Q: The target is a nucleotidyltransferase domain-containing protein from Bacillota: MSKEVVQVRILELNHILEELRSALCHIFGNKLNHIWLYGSYARGDNDEESDLDILALVDLSKNELAAYRREVSDLSSELDLQYGVLLSIKLQDTETFHRYSDSLPFFQNVIKEGISIV

The starting binder is a nanobody: QVQLQESGGGLVQAGGSLRLSCAASGSTGTIYLAGWYRQAPGKQRELVAAIMNNGLTQYANSVKGRFTISRDNAANTVYLQMNSLKPEDTAVYYCNVLLVTPGRRLNDYWGQGTQVTVSS

Folding the sequences together gives this model.
């Protein structure tokens, strides 16, 4: 990637987040429960090499959610290519998230440090 | 309700300078990301400059070296210093601000736009 593509990352960040929100809403419809921005972008210690970390909570079972992994991976790849970002989208069923939100460090960190974009 | 108050536009000769301001009022949130967009007649709106809450800035290639984005956290205000203005900088300039509320929700706000006209 050229330096100019990396320089555009934060310039495009609002547009990337809006496009991501819109695409996830299109894929999951009323099953989309929540979208969290987490990691370095949420903490404010991001740099040019940081992943843009997204957790999508979806009101589907683990088995049903598995059917969407390819489509979401394709979305991530398309946005990565278009904007020159390192987008990482994690899908999580809402039931497991709430069940373990008090016990799993990853879920605790998302709640503590994350920024809700839906 | 949050409102963005844009100011500082106007008519200026080529080579001149202007300073745009965007003040967020009625806000209990903090600026996560702010940017200036511009739209010339018959053209698509383009992002000109952005600044994050961690101080990182970026600029469109067409304005690098001439424009500087900055912020005043105490005043919840974002600025765009525009130097060495060219006729092709003529556009309506829009402030865009993403605020993070105390509940850690990201909300997007837009200003009404301010006209910048650069005469040759």
């Amino acid at each position: 990637m050229s330096k100019e593509v990396v320089q555009v990352r934060i310039l495009e960040l609002n547009h990337i987040l809006e496009e991501l929100r819109s695409a996830l809403c299109h894929i999951f419809g009323n099953k989309l429960n929540h979208i969290w921005l987490y990691g370095s972008y949420a903490r404010g210690d991001n740099d040019e090499e940081s992943d843009l970390d997204i957790l999508a909570l979806v009101d589907l079972s683990k088995n049903e959610l598995a059917a969407y992994r390819r489509e979401v991976s394709d979305l991530s790849s398309e946005l990565d290519l278009q904007y020159g970002v390192l987008l990482s989208i994690k899908l999580q069923d809402t039931e497991t998230f709430h069940r373990y939100s008090d016990s799993l460090p990853f879920f605790q960190n998302v709640i503590k440090e994350g920024i809700s974009i839906v | 309700q949050v409102q963005l108050q844009e100011s500082g536009g106007g008519l200026v000769q080529a080579g001149g300078s202007l300073r745009l301001s965007c003040a967020a009022s009625g806000s209990t949130g903090t600026i996560y990301l702010a940017g200036w967009y511009r739209q010339a007649p018959g053209k698509q709106r383009e992002l000109v400059a952005a600044i994050m809450n961690n101080g990182l800035t970026q600029y469109a290639n067409s304005v690098k070296g001439r424009f500087t984005i900055s912020r005043d956290n105490a005043a919840n205000t974002v600025y765009l210093q525009m130097n060495s203005l060219k006729p092709e900088d003529t556009a309506v300039y829009y402030c865009n601000v993403l605020l993070v509320t105390p509940g850690r929700r990201l909300n997007d706000y837009w200003g009404q736009g301010t006209q910048v006209t650069v005469s040759s």

Where do they meet?

A: With each chain numbered sequentially, the nanobody covers a target helix bearing I10, L11, L13 and N14, the region from L37 to N46, and a stretch around I115 and S116. All structures and binding outcomes here are computed, not measured. Each step is compared with the working design, the best so far.

Q: The first step is L33→I/R104→D/L106→F. In CDR1, L33 rests against target L13 and N14. In CDR3, R104 lies against target E113 and hydrogen-bonds to the backbone of E113 and G114, while L106 touches target I115. Both pair backbone to backbone with target S116. Is binding enhanced?

A: No, predicted binding falls sharply, and no reliable pose emerges. Reshaping two leucines and placing an acid near target E113 could each hurt, but their effects can't be separated.

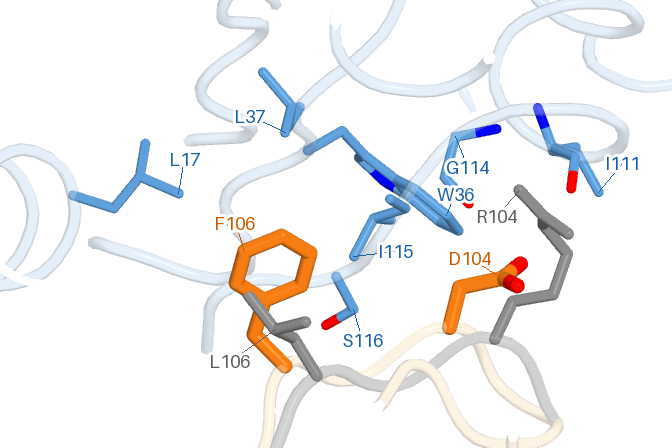
Binder L106→F and R104→D near target I111, G114, I115 and S116, with old side chains gray, new ones orange and target residues blue. In every panel, a dashed line is a polar contact in that particular model; some don't hold up in repeat predictions, and the text doesn't count them.

Q: Binder Y32, in CDR1, nestles against target L13, L37 and I115 and hydrogen-bonds to the backbone of target Y41. How would you categorise Y32→K?

A: Strongly affinity-reducing in the prediction, with no dependable placement. Lysine probably can't replace the ring, and brings a charge into a hydrophobic patch.

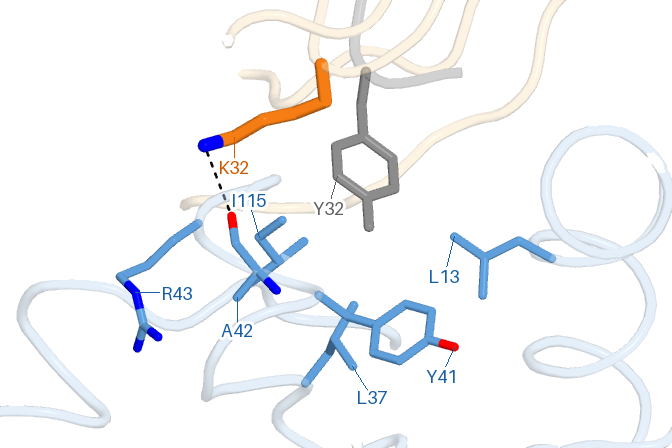
Binder Y32→K near target L13, L37, Y41 and I115.

Q: R104→S alone shortens the side chain that reaches target E113 and G114. Which way does binding move?

A: Steeply downward, as modelled, and the pose becomes uncertain. Serine is likely too short to keep arginine's hydrogen bonds.

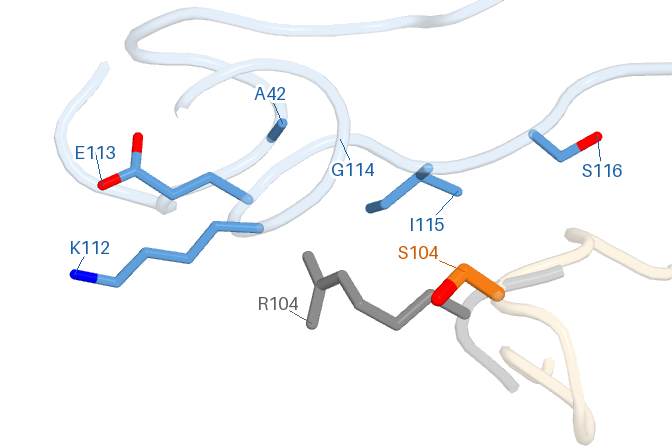
Binder R104→S near target E113, G114, I115 and S116.

Q: Y32→D/L98→I changes the tyrosine in that hydrophobic patch and a CDR3 leucine lying against target N14. Does it enhance binding?

A: No, predicted binding is far weaker, without a trustworthy pose. Losing the ring is a plausible cause, as with lysine, though isoleucine may contribute.

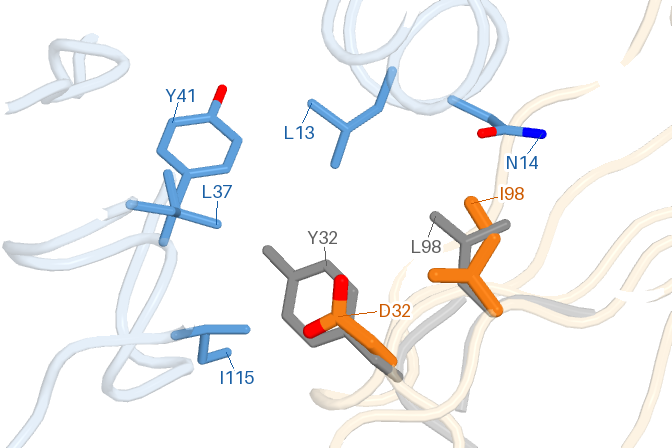
Binder Y32→D/L98→I, laid onto the earlier pose, near target L13, N14, L37, Y41 and I115.

Q: Binder V100, in CDR3, sits against target I115. Where does V100→W fall?

A: It is predicted to reduce affinity greatly, and no convincing complex forms. Tryptophan is presumably too bulky for the space.

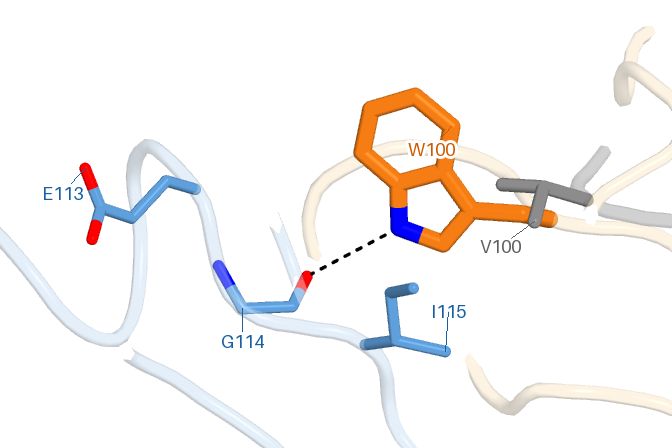
Binder V100→W near target E113, G114 and I115.

Q: Binder D108, in CDR3, only grazes target N14. What direction does D108→N take?

A: Upward: predicted binding improves, and this becomes the working design. N108 hydrogen-bonds to target N14 and E18. The amide can donate hydrogen bonds where aspartate cannot, and probably relieves repulsion from E18.

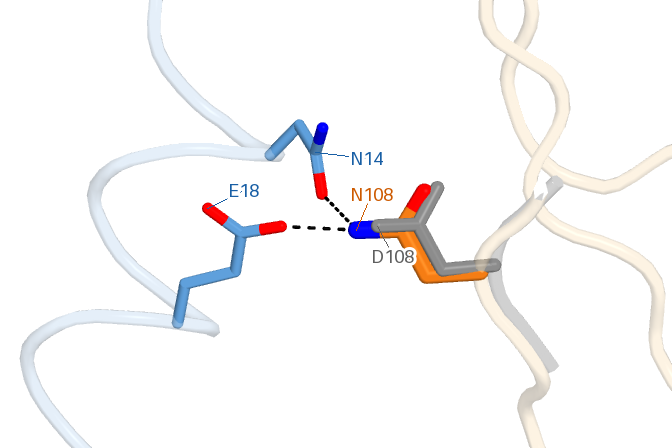
Binder D108→N near target N14 and E18.

Q: In T28→D/T30→S/L98→N, the two CDR1 threonines have no lasting target contact, and L98 leans on target N14. Is binding enhanced?

A: No, predicted binding is about the same, so the working design stays. Binder D28 and S30 make no steady contact, while N98 hydrogen-bonds to target N14, perhaps making up for the lost packing.

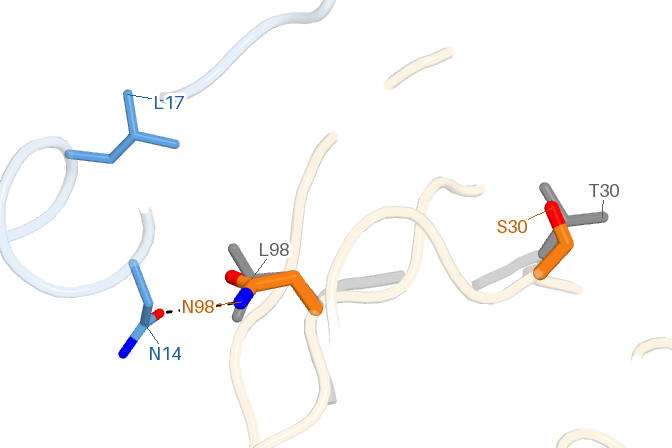
Binder L98→N and T30→S, with target N14 and L17.

Q: T28→D/T101→D alters a CDR1 and a CDR3 threonine, neither in steady contact with the target. Which category?

A: Affinity-neutral by prediction, and not kept. Neither aspartate engages the target, which likely explains the indifference.

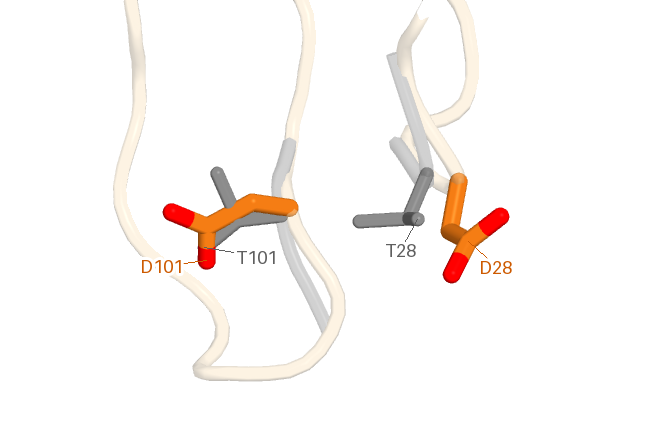
Binder T28→D/T101→D, with no target residue close enough to draw.

Q: Binder R105, in CDR3, just brushes target I115 and S116. Which way does R105→T move binding?

A: No real change is predicted, and it isn't kept. T105 settles against target V118, apparently swapping one marginal contact for another.

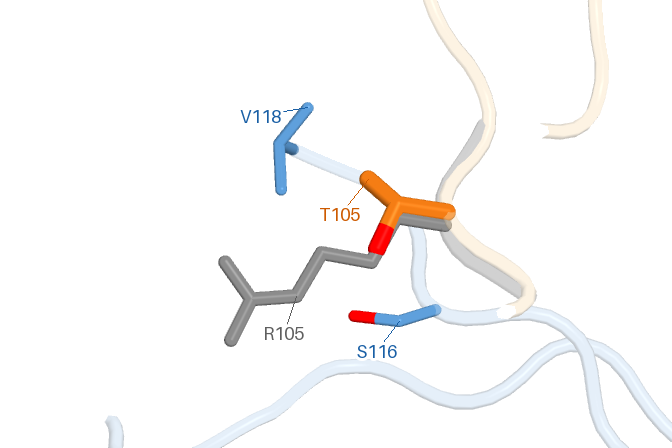
Binder R105→T near target S116 and V118.

Q: In the working design, R104 touches target E113, hydrogen-bonds to the G114 backbone and pairs with the S116 backbone. Does R104→D alone enhance binding?

A: No, it reduces predicted binding. D104 only skims target S116, although binder R105 gains contact with target V118. A short acid can't donate to backbone carbonyls and may be repelled by target E113.

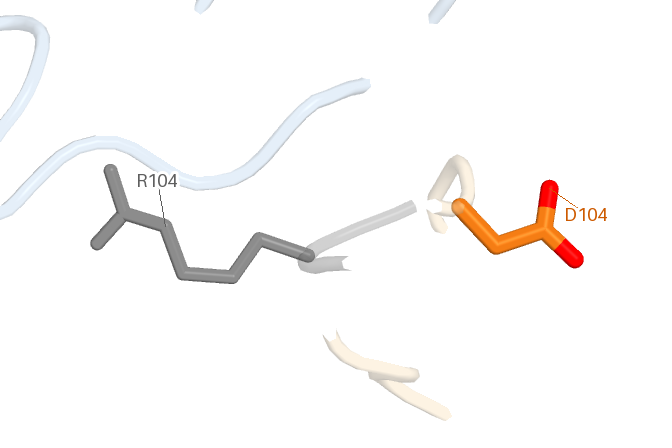
Binder R104→D, with the old binder laid onto the new pose and no target residue close enough to draw.

Q: Y59→I/R104→Y changes that same arginine and a CDR2 tyrosine that scarcely meets target L11. How is it categorised?

A: Affinity-reducing, as computed. Binder I59 remains just as peripheral, while Y104 loses the arginine's hydrogen bonds and hardly reaches target S116. That suggests position 104 is responsible and bulk alone is insufficient, though the mutations aren't separated.

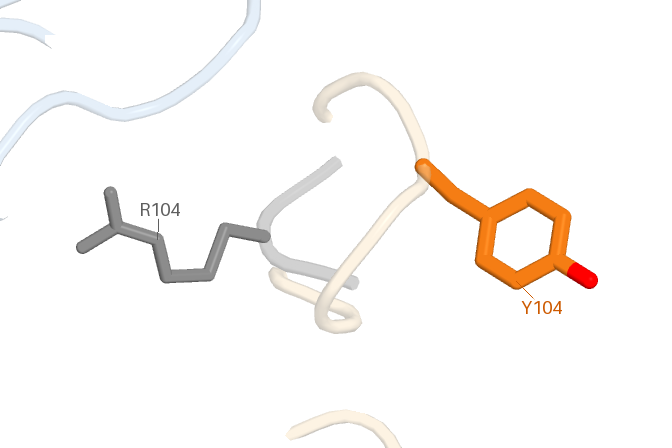
Binder R104→Y, with the old binder laid onto the new pose and no target residue close enough to draw.

Q: R104→T/R105→D replaces both arginines, one bonded to target G114 and S116, the other lightly touching I115 and S116. What is the direction?

A: Downward: predicted binding deteriorates. Binder D105 hydrogen-bonds to target S116 and lies along S116, I117 and V118, and binder Y37 gains a hydrogen bond to target H15. But T104 keeps only a faint touch on target S116, and the gains apparently don't cover that loss.

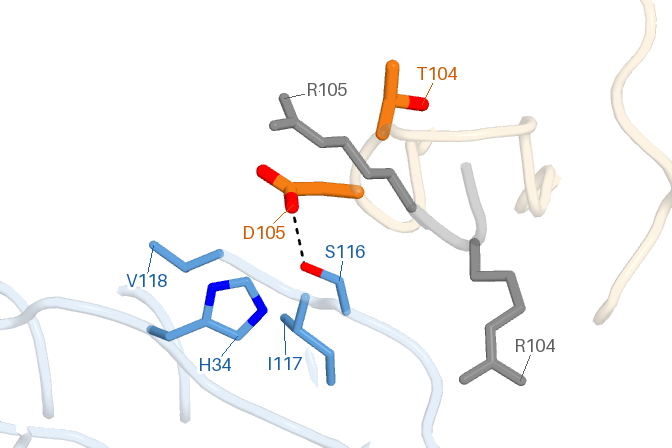
Binder R104→T/R105→D, with the old binder laid onto the new pose, near target H34, S116, I117 and V118.

Q: Binder L33 contacts target L13 and N14. Binder N54, in CDR2, touches target G44 and hydrogen-bonds to its backbone and to N46. Does L33→N/N54→G enhance binding?

A: No, predicted binding drops heavily, leaving no credible pose. One mutation makes a hydrophobic contact polar and the other removes a hydrogen-bonding side chain; either could be responsible.

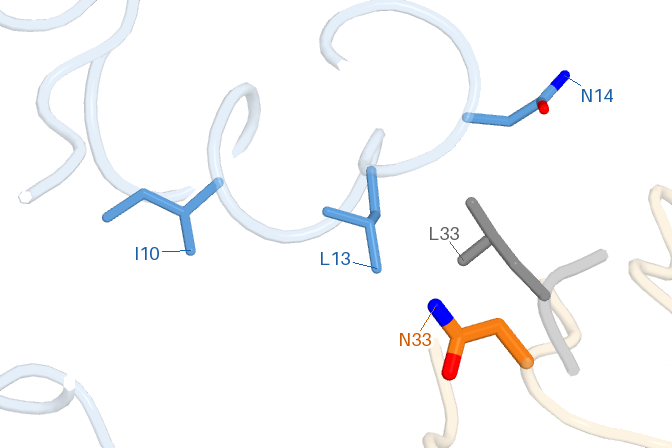
Binder L33→N near target I10, L13 and N14.

Q: A50→V/R104→Q changes a CDR2 alanine against target I10 and L11, and the arginine at target E113, G114 and S116. Which category?

A: Affinity-enhancing in the prediction, so both mutations join the working design. V50 meets the same residues, perhaps more snugly. Q104 keeps the bonds to target G114 and S116, no longer rests on E113, and adds a hydrogen bond to the I111 backbone. Like arginine, and unlike the other replacements, glutamine offers a donor on a long, flexible arm. Neither mutation can take sole credit.

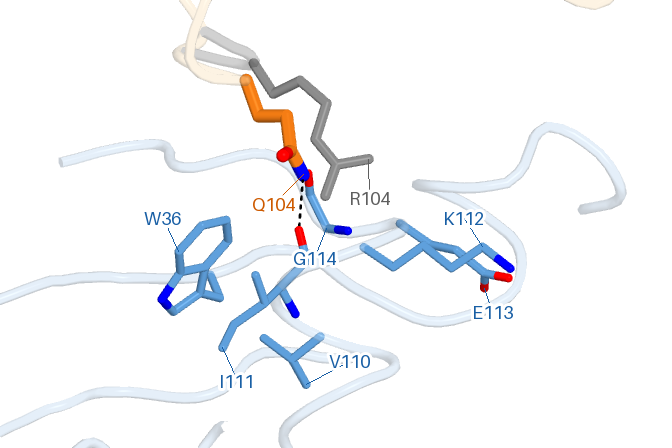
Binder R104→Q near target I111, K112, E113 and G114.

Q: In T30→S/Y59→E/T101→D, the threonines lack steady target contacts and Y59 only brushes target L11. Which way does binding go?

A: Upward: modelled binding improves, and all three are carried forward. Binder S30 and D101 stay clear of the target and E59 only grazes target L11, so the contacts don't explain the gain.

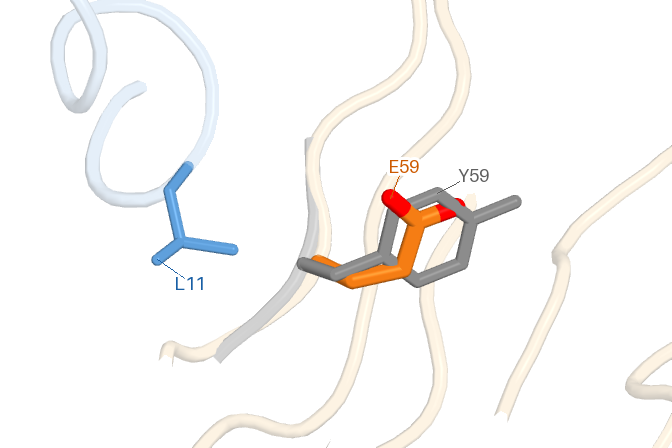
Binder Y59→E near target L11.

Q: Binder V50 touches target I10 and L11, M52 in CDR2 spans target I10, L13 and N46, and L98 meets target N14. Does V50→A/M52→L/L98→V enhance binding?

A: No, predicted binding is much weaker. A50 keeps only target L11, and L52 only target I10. V98 still touches target N14, and binder Y32 picks up target L13. Thinner packing on the helix is a likely cause, but no single mutation is isolated.

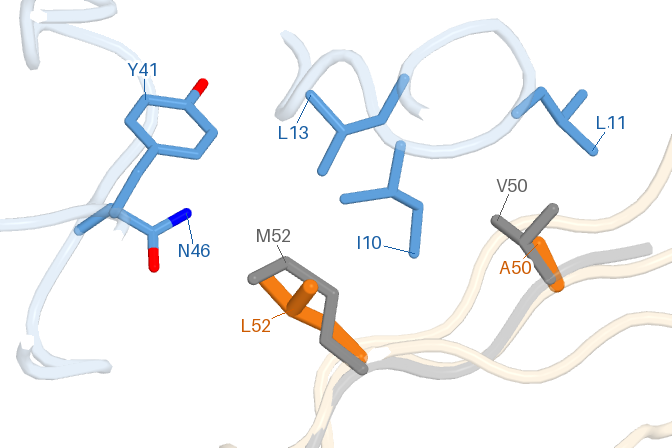
Binder M52→L and V50→A near target I10, L11, L13 and N46.

Q: Which design is best overall?

A: The one carrying T30→S/A50→V/Y59→E/T101→D/R104→Q/D108→N, with a confidently modelled interface and far better predicted binding than the start: QVQLQESGGGLVQAGGSLRLSCAASGSTGSIYLAGWYRQAPGKQRELVAVIMNNGLTQEANSVKGRFTISRDNAANTVYLQMNSLKPEDTAVYYCNVLLVDPGQRLNNYWGQGTQVTVSS

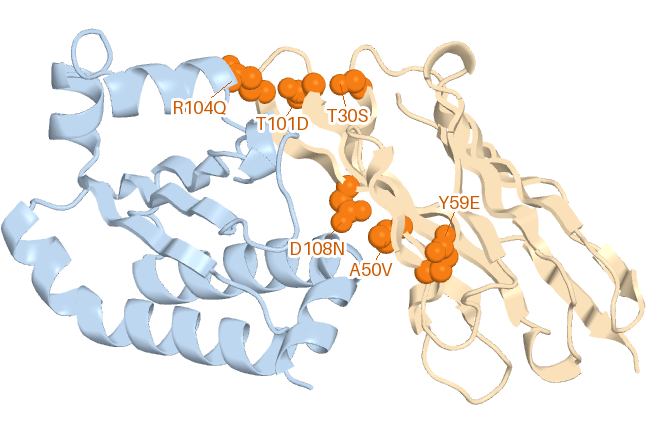
The final complex, with the target pale blue, the binder pale orange and side chains that differ from the start as orange spheres.

Q: What does this target want from a binder?

A: The predictions favor hydrophobic cover for target I10, L11 and L13, supplied by binder L33, L47, V50 and M52. They favor binder Y32 against target L37, Y41 and I115, with compact V100 and L106 also on I115.

Around that packing, the best design uses neutral amides. Binder N96 bonds to target N14, N108 to target N14 and E18, N54 to target G44 and N46, and Q58 to the helix backbone. Position 104 appears to need a long, flexible donor, glutamine or arginine, reaching the target backbone at G114, while binder 104 and 106 pair with the backbone of target S116. Binder positions 28, 30, 59, 101 and 105 seem more tolerant.

The predictions disfavor a charge at binder position 32, tryptophan at 100, a short, acidic or aromatic residue at 104, and aspartate at 108 near target E18. Changes at 33, 52 and 54 also call for caution, though they fare badly here only in combination with other mutations.